# Reading a minibinder interface on a putative quinol monooxygenase

The target is a putative quinol monooxygenase from Anaerotignum, possibly a single domain of the full protein. Its binding site is a mostly helical surface that mixes charged and nonpolar side chains. The binder is an 86-residue minibinder that faces this site with two helices.

Target sequence: MVVLIAKNTVKEGLQQEFLKLAKEMTVKTRQEKGCISYDLASDQSDAQVFYFIEKYQDEKAVEFHRATEYFRTLVPQIGALRVKPSEVSTCTVVE

Starting binder: SERERRIAELQARKAEIDARLDKALEILAALERKQSYNRKHNPNYTKEAERALQEQIREVAAIVDALFAELGEVIKELKRLGVLKQ

Predicted complex (target, then binder):
């Protein structure tokens, strides 16, 4: 079981555009057989910061996610709305 | 026409970037699987080997990030020209 936590710091004023694309990614990713959960969260202390909190069955499921057409299409557009590259922690579930 | 020529150039560039992304993502996946295998199954897996593998993963991830950034510029231009939906 693999957990990804992706911190996205969005350019000031572009939060709604980011959320539109991020919500599309969320809906499509949740349909993947290997996706256990996929959550989009807003940082309560920083209006520019959002997290993707992703859980997959295994590394193969992560590879599948990265190979989808919508990943290839949405990731570049989401990236253009950030002030810097996403900061990703790859985690193994302890409990 | 000039518009048609520019669209064809952008579509060709997008296809090239997509192919480079396919290769880079395959390499990244292979490195991540190697890391996972060694952590789980290699009792002689050293901290030095883990550090070297982490650096390789970081280097390939940076290439992937750069390719996605380049792809984002191409997609933006294709949308501006009406080839891709807004």

None of these binders has been made or assayed, so all structures and binding effects are predictions. Mutations are always in the binder. Each mutant is built on and compared with the reference, the best design so far, and its mutations carry forward only if it becomes the new reference.

## 1. p.Phe68Trp

Binder Phe68, in helix 2, rests on target Phe71, Arg72, Val75 and Pro76. What does a larger ring do here?

Result: The mutation is predicted to weaken binding. Trp68 reaches the same residues, but binder Leu21 loses contact with target Arg72. The extra bulk may disturb neighboring packing without reaching new surface.

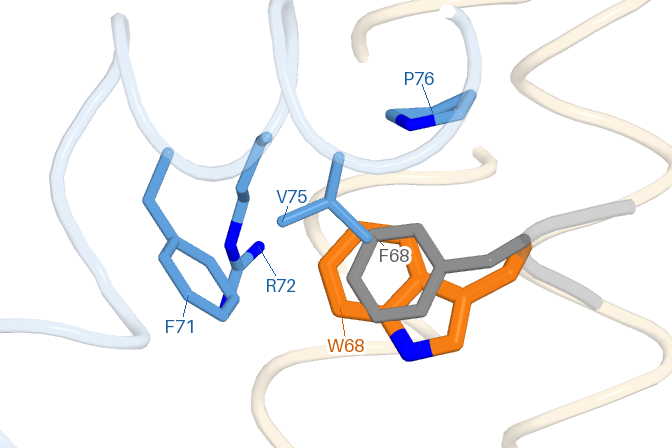
Close-up of p.Phe68Trp with target Phe71, Arg72, Val75 and Pro76, showing the old side chain in gray, the new one in orange and target residues in blue. The close-ups each come from a single predicted structure, whose polar contacts are dashed; a bond that most other predictions lack is treated as absent in the text.

## 2. p.Ala29Val/p.Lys79Arg

Binder Ala29, in helix 1, lies against target Glu63, and binder Lys79, in helix 2, hydrogen-bonds to target Gln77. How do larger replacements fare?

Result: Computed binding goes down. Both contacts survive, but binder Arg33 trades its salt bridge with target Glu63 for packing against Glu59. Binder Ser36 loses its hydrogen bond to target Glu59, and binder Leu71 leaves target Pro76. Branched valine may shift helix 1, although arginine could also contribute.

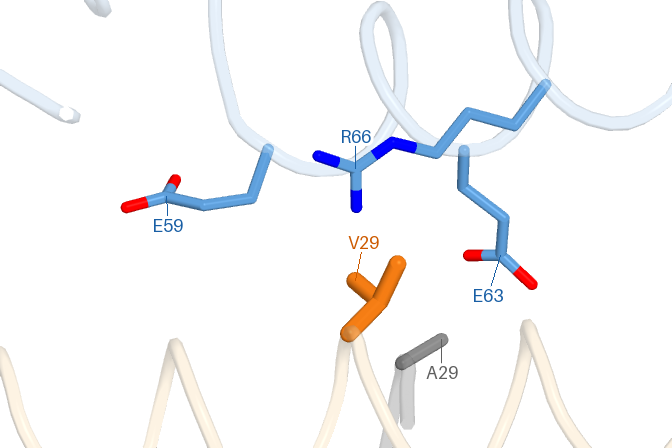
p.Ala29Val with target Glu59, Glu63 and Arg66.

## 3. p.Leu25Met/p.Leu28Ile

In binder helix 1, Leu25 grazes target Arg66 and Arg72, and Leu28 grazes Arg66. Does reshaping these nonpolar side chains matter?

Result: Predicted binding is essentially unchanged. Met25 settles against target Arg66 and Phe71, and Ile28 stays marginal. Binder Asp18 loses a backbone hydrogen bond with target Arg72, so gain and loss may cancel.

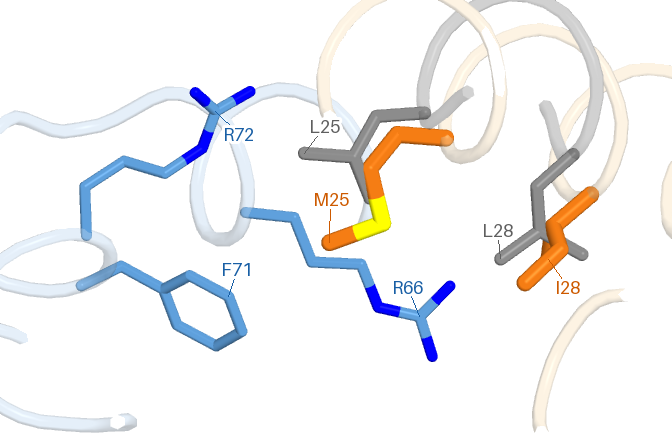
p.Leu25Met/p.Leu28Ile with target Arg66, Phe71 and Arg72.

## 4. p.Asp22Glu/p.Phe68Asp

Binder Asp22, in helix 1, forms a salt bridge with target Arg72, while binder Phe68 covers the patch around target Val75. What follows from a longer acid at 22 and a new acid at 68?

Result: The pair is strongly disfavored by the calculation, and no reliable complex emerges. Burying a charge against nonpolar surface is a plausible cost, but the change at 22 may share the blame.

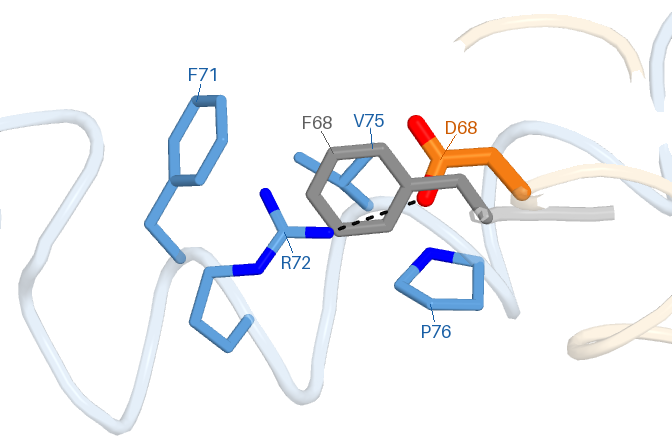
p.Phe68Asp with target Phe71, Arg72, Val75 and Pro76.

## 5. p.Asp22Gln

What if only binder Asp22, the partner of target Arg72, changes to a longer, neutral amide?

Result: This is expected to hurt binding badly, and the binder's placement becomes uncertain. Glutamine alters both charge and reach, and this mutant cannot tell their effects apart.

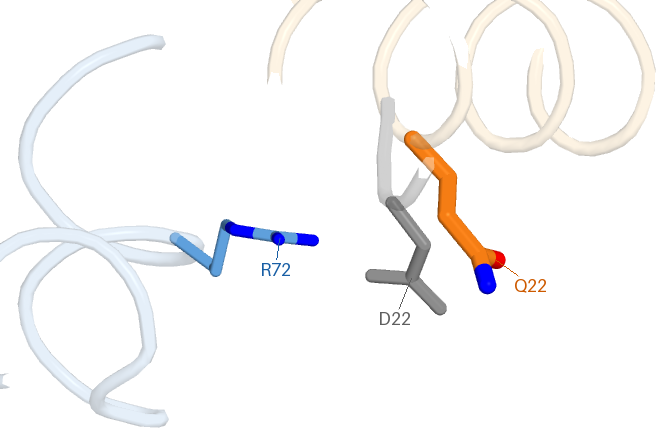
p.Asp22Gln with target Arg72.

## 6. p.Lys47Pro/p.Phe68Gln

In binder helix 2, Lys47 has no lasting target contact, whereas Phe68 meets target Phe71, Arg72, Val75 and Pro76. What do proline and glutamine do?

Result: Computed binding stays about level. Pro47 remains off the interface, Gln68 only brushes target Phe71, Val75 and Pro76, and binder Asp18 loses its backbone hydrogen bond with target Arg72. An aromatic ring at 68 appears dispensable.

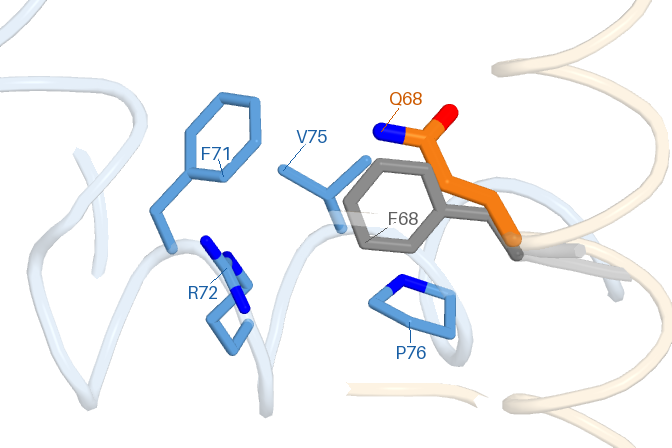
p.Phe68Gln with target Phe71, Arg72, Val75 and Pro76.

## 7. p.Phe68Pro/p.Leu71Ala

Binder Phe68 and Leu71, a turn apart in helix 2, both lean on target Arg72 and Pro76. What is the effect of proline and alanine?

Result: Predicted binding is sharply reduced, with no dependable pose. Proline may distort the helix at this point while alanine removes nonpolar bulk, and either could be responsible.

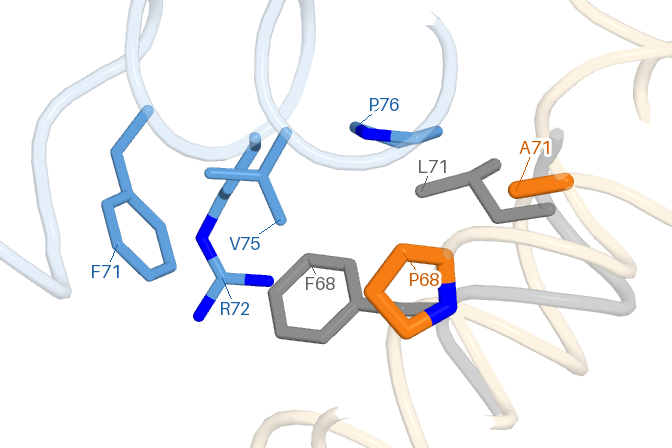
p.Phe68Pro/p.Leu71Ala with target Phe71, Arg72, Val75 and Pro76.

## 8. p.Asp18Leu/p.Ala29Tyr

In helix 1, binder Asp18 holds target Arg72 through a salt bridge and a backbone hydrogen bond, and binder Ala29 touches target Glu63. How do leucine and tyrosine compare?

Result: The calculation strongly disfavors this mutant and cannot place it with confidence. Leucine cannot form the salt bridge, and tyrosine may be too large for alanine's space. Their effects are not separated.

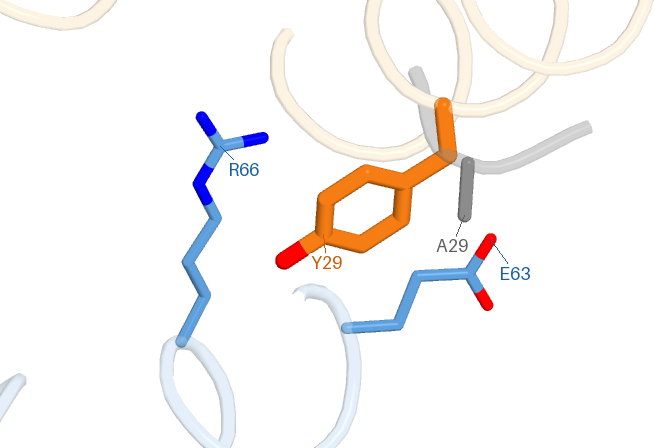
p.Ala29Tyr with target Glu63 and Arg66.

## 9. p.Ala69Pro/p.Lys76Phe

Neither Ala69 nor Lys76 of binder helix 2 touches the target consistently. What happens with proline and phenylalanine in their places?

Result: The pair is predicted to strengthen binding, and this mutant becomes the reference. Phe76 lies against target Gln77, Ala80 and Leu81, while Pro69 skims target Pro76, Gly79 and Ala80. Binder Leu25 gains packing with target Arg72, and binder Arg33 with target Glu63, while binder Asp18 and Phe68 release Arg72. Newly covered nonpolar surface probably explains the gain, though neither mutation is tried alone.

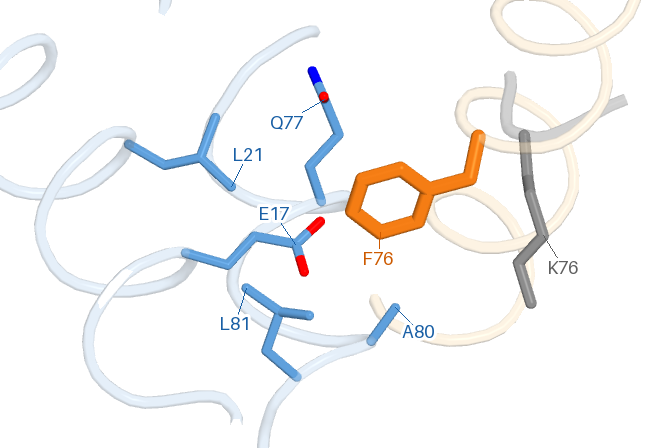
p.Lys76Phe with target Glu17, Leu21, Gln77, Ala80 and Leu81.

## 10. p.Ala29Ile/p.Asp65Val

Binder Ala29 sits against target Glu63, and binder Asp65, in helix 2, against Pro85 in a target loop. Do branched nonpolar residues suit these spots?

Result: Computed binding goes down steeply, leaving no trustworthy pose. Every enlargement of Ala29 so far accompanies a loss, which suggests limited room. However, each comes with a second mutation, here one that removes an acid.

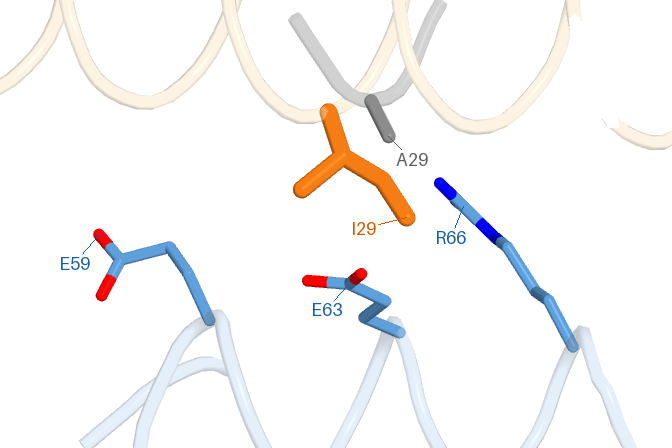
p.Ala29Ile with target Glu59, Glu63 and Arg66.

## 11. p.Lys40Asn

Binder Lys40, in helix 1, forms a salt bridge with target Glu59. What does a shorter, neutral residue change?

Result: The calculation shows no clear preference. Asn40 makes no lasting target contact, so the bridge seems to add little, as is common for charge pairs exposed to water.

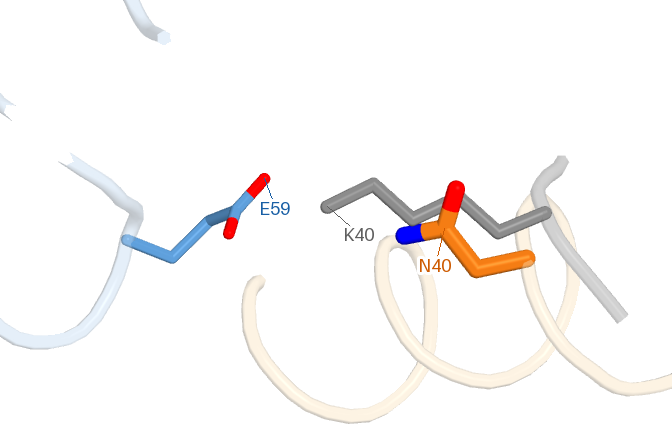
p.Lys40Asn with target Glu59.

## 12. p.Asp22Glu/p.Arg33Phe

Binder Asp22 pairs with target Arg72, and binder Arg33, in helix 1, both packs against and pairs with target Glu63. How do glutamate and phenylalanine perform?

Result: Predicted binding is greatly reduced. Glu22 keeps the salt bridge, but Phe33 finds no steady partner. Losing the positive charge opposite target Glu63 is a likely cause, although a cost from the longer acid remains possible.

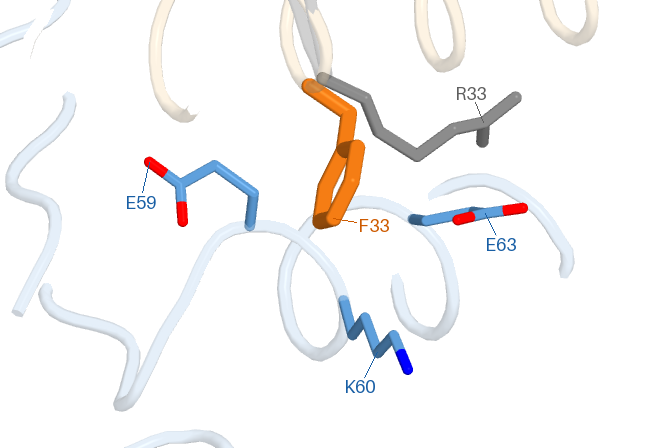
p.Arg33Phe with target Glu59, Lys60 and Glu63.

## 13. p.Leu28Ala/p.Leu71Met

Binder Leu28 lightly contacts target Arg66, and binder Leu71 rests on target Pro76. What comes of trimming one and making the other more flexible?

Result: The change is expected to hurt binding considerably. Ala28 loses touch with the target, while Met71 keeps Pro76. Binder Asp18 regains its bridge to target Arg72 and binder Ile75 meets target Thr73, but binder Leu25, Arg33 and Phe76 lose packing with target Arg72, Glu63 and Gln77, respectively. Such scattered changes suggest that the leucines help position the helices.

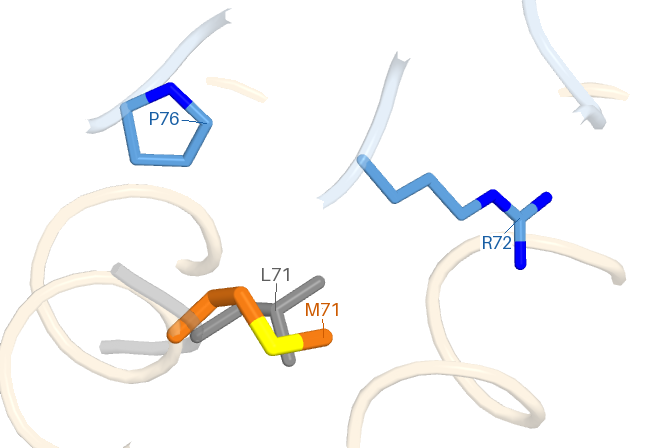
p.Leu71Met with target Arg72 and Pro76, the old binder laid onto the new pose.

## 14. p.Ser36Ala/p.Phe68Gln

Binder Ser36, in helix 1, touches and hydrogen-bonds to target Glu59, while binder Phe68 now lies on target Phe71, Val75 and Pro76. What do alanine and glutamine do together?

Result: Computed binding goes up, making this the reference. Ala36 still rests on Glu59, and Gln68 keeps only light contact with its patch. Binder Arg33 loses packing with target Glu63, as does binder Ile75 with target Pro76. The contacts do not explain the gain. Alanine's preference for helices may help, but neither mutation is isolated.

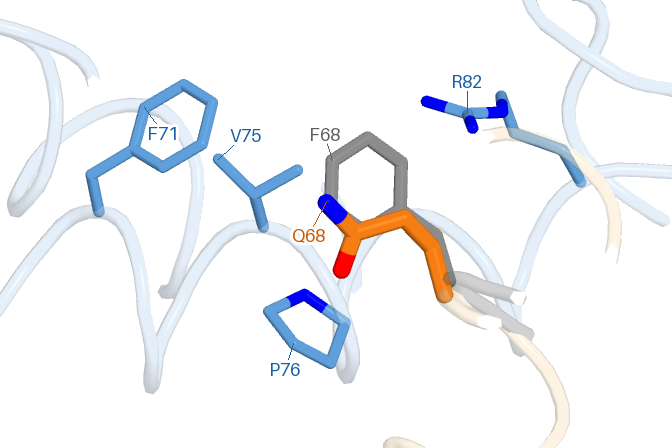
p.Phe68Gln with target Phe71, Val75, Pro76 and Arg82.

## 15. p.Asp22Ser

Binder Asp22 still forms its salt bridge with target Arg72. How does a small, neutral serine compare?

Result: Predicted binding is about unchanged, although Ser22 only grazes Arg72. The charge is therefore not essential in this reference. Glutamine's loss in mutant 5 may reflect its length, or a greater reliance on the bridge in the starting design.

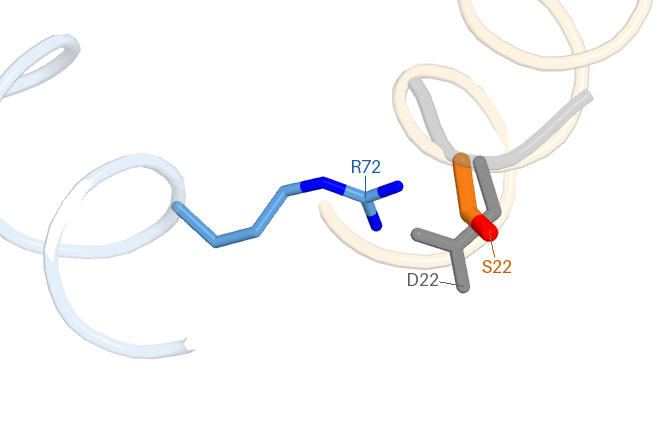
p.Asp22Ser with target Arg72.

## 16. p.Asp22Trp/p.Glu32Tyr

In binder helix 1, Asp22 and Glu32 form salt bridges with target Arg72 and Arg66, respectively. What happens when aromatic rings replace the acids?

Result: The mutant is predicted to weaken binding severely, and its pose is unreliable. Since serine is tolerated at 22, tryptophan's bulk or the missing charge at 32 is a likelier cause than the missing charge at 22.

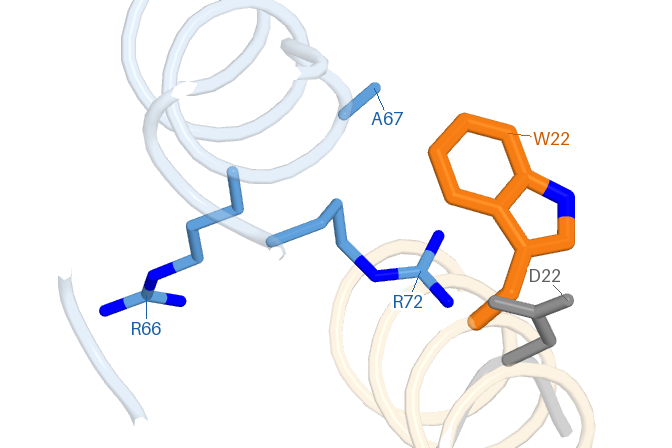
p.Asp22Trp with target Arg66, Ala67 and Arg72, the mutant laid onto the reference's pose.

## 17. p.Glu32Asn/p.Arg33Lys

Binder Glu32 and Arg33 make neighboring salt bridges with target Arg66 and Glu63. How do asparagine and lysine fare?

Result: This combination is heavily disfavored by the calculation, and no convincing complex is found. Asparagine lacks glutamate's charge and reach, while lysine keeps a positive charge but lacks arginine's broad hydrogen-bonding group. One or both bridges probably anchor helix 1.

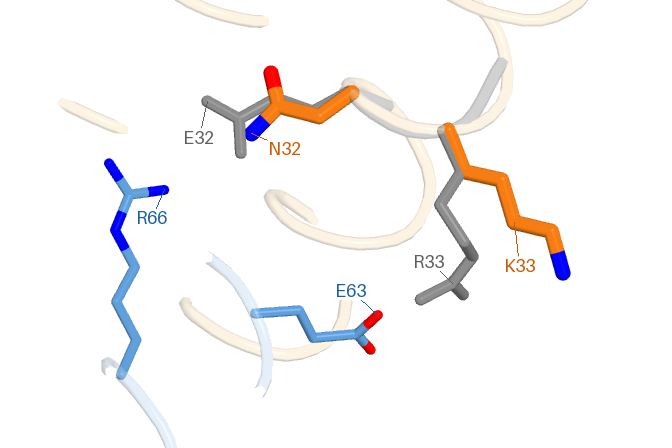
p.Glu32Asn/p.Arg33Lys with target Glu63 and Arg66, the mutant laid onto the reference's pose.

## 18. p.Gly72Ser

Binder Gly72, in helix 2, just brushes target Pro76, Gln77 and Ala80. What does adding a small polar side chain do?

Result: Computed binding goes down markedly. Ser72 packs against target Pro76 and hydrogen-bonds to its backbone, and binder Ile75 gains target Thr73 and Pro76. However, binder Asp65, Glu73 and Phe76 lose target Pro85, Ala80 and Gln77, respectively. Glycine probably allows a close approach that even serine obstructs.

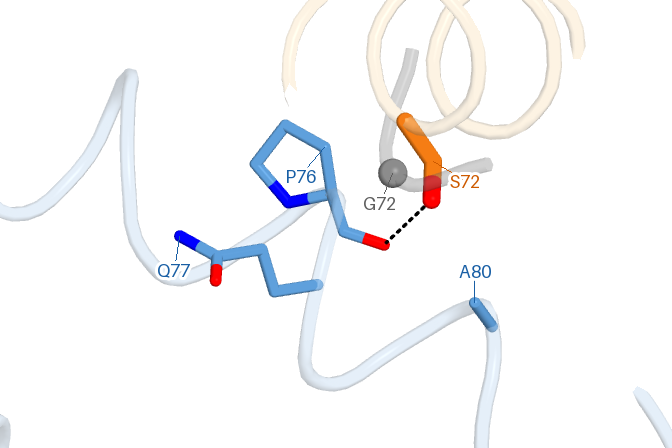
p.Gly72Ser with target Pro76, Gln77 and Ala80.

## 19. p.Lys79Ile

Binder Lys79 hydrogen-bonds to target Gln77. What follows when a branched nonpolar residue takes its place?

Result: Predicted binding is improved, and the mutant becomes the reference. Ile79 makes only slight contact with Gln77, but binder Leu25 gains packing with target Arg66. Binder Asp65 exchanges its contact with target Pro85 for a salt bridge with Arg82 and a hydrogen bond to the Ser86 backbone. The benefit may be indirect, through a reseating of the binder.

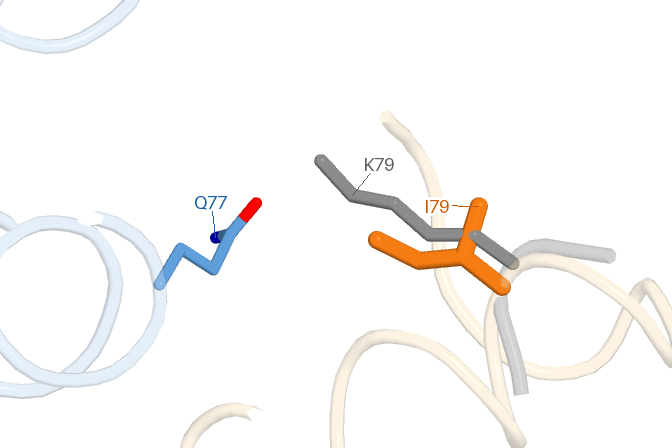
p.Lys79Ile with target Gln77.

## The best design

The last reference is the best overall and carries p.Ser36Ala/p.Phe68Gln/p.Ala69Pro/p.Lys76Phe/p.Lys79Ile. Its predicted binding is greatly improved over the start, and its interface is modelled with confidence.

Final binder: SERERRIAELQARKAEIDARLDKALEILAALERKQAYNRKHNPNYTKEAERALQEQIREVAAIVDALQPELGEVIFELIRLGVLKQ

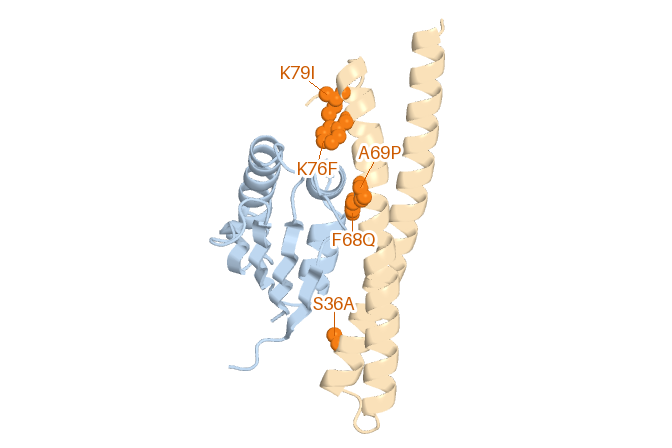
The whole final complex, with the target in pale blue, the binder in pale orange and side chains that differ from the start as orange spheres.

## What this target wants from a binder

On helix 1, the predictions favor complementary charges, with binder Glu32 opposite target Arg66 and binder Arg33 opposite target Glu63. Binder Leu25 lies along target Arg66 and Arg72, and binder Arg39 hydrogen-bonds to target Thr92. Small side chains appear to suit binder positions 22 (aspartate or serine), 29 and 36 (alanine).

On helix 2, the predictions favor close, largely nonpolar packing. Binder Leu71 and Ile75 cover target Pro76, binder Pro69 meets target Gly79, and binder Phe76 spans target Gln77, Ala80 and Leu81. Binder position 72 does better as glycine than serine, position 79 does better as isoleucine than lysine, and glutamine suffices at 68. Binder Asp65 adds polar links to target Arg82 and Ser86.

The calculations argue against tryptophan at binder position 68, glutamine at 22 and serine at 72. With less certainty, because the mutations come in pairs, they also discourage enlarging Ala29, disturbing Glu32 and Arg33, replacing Leu28 and Leu71, or putting aspartate or proline at 68. Throughout, the fit of both helices seems to count for more than adding an individual hydrogen bond.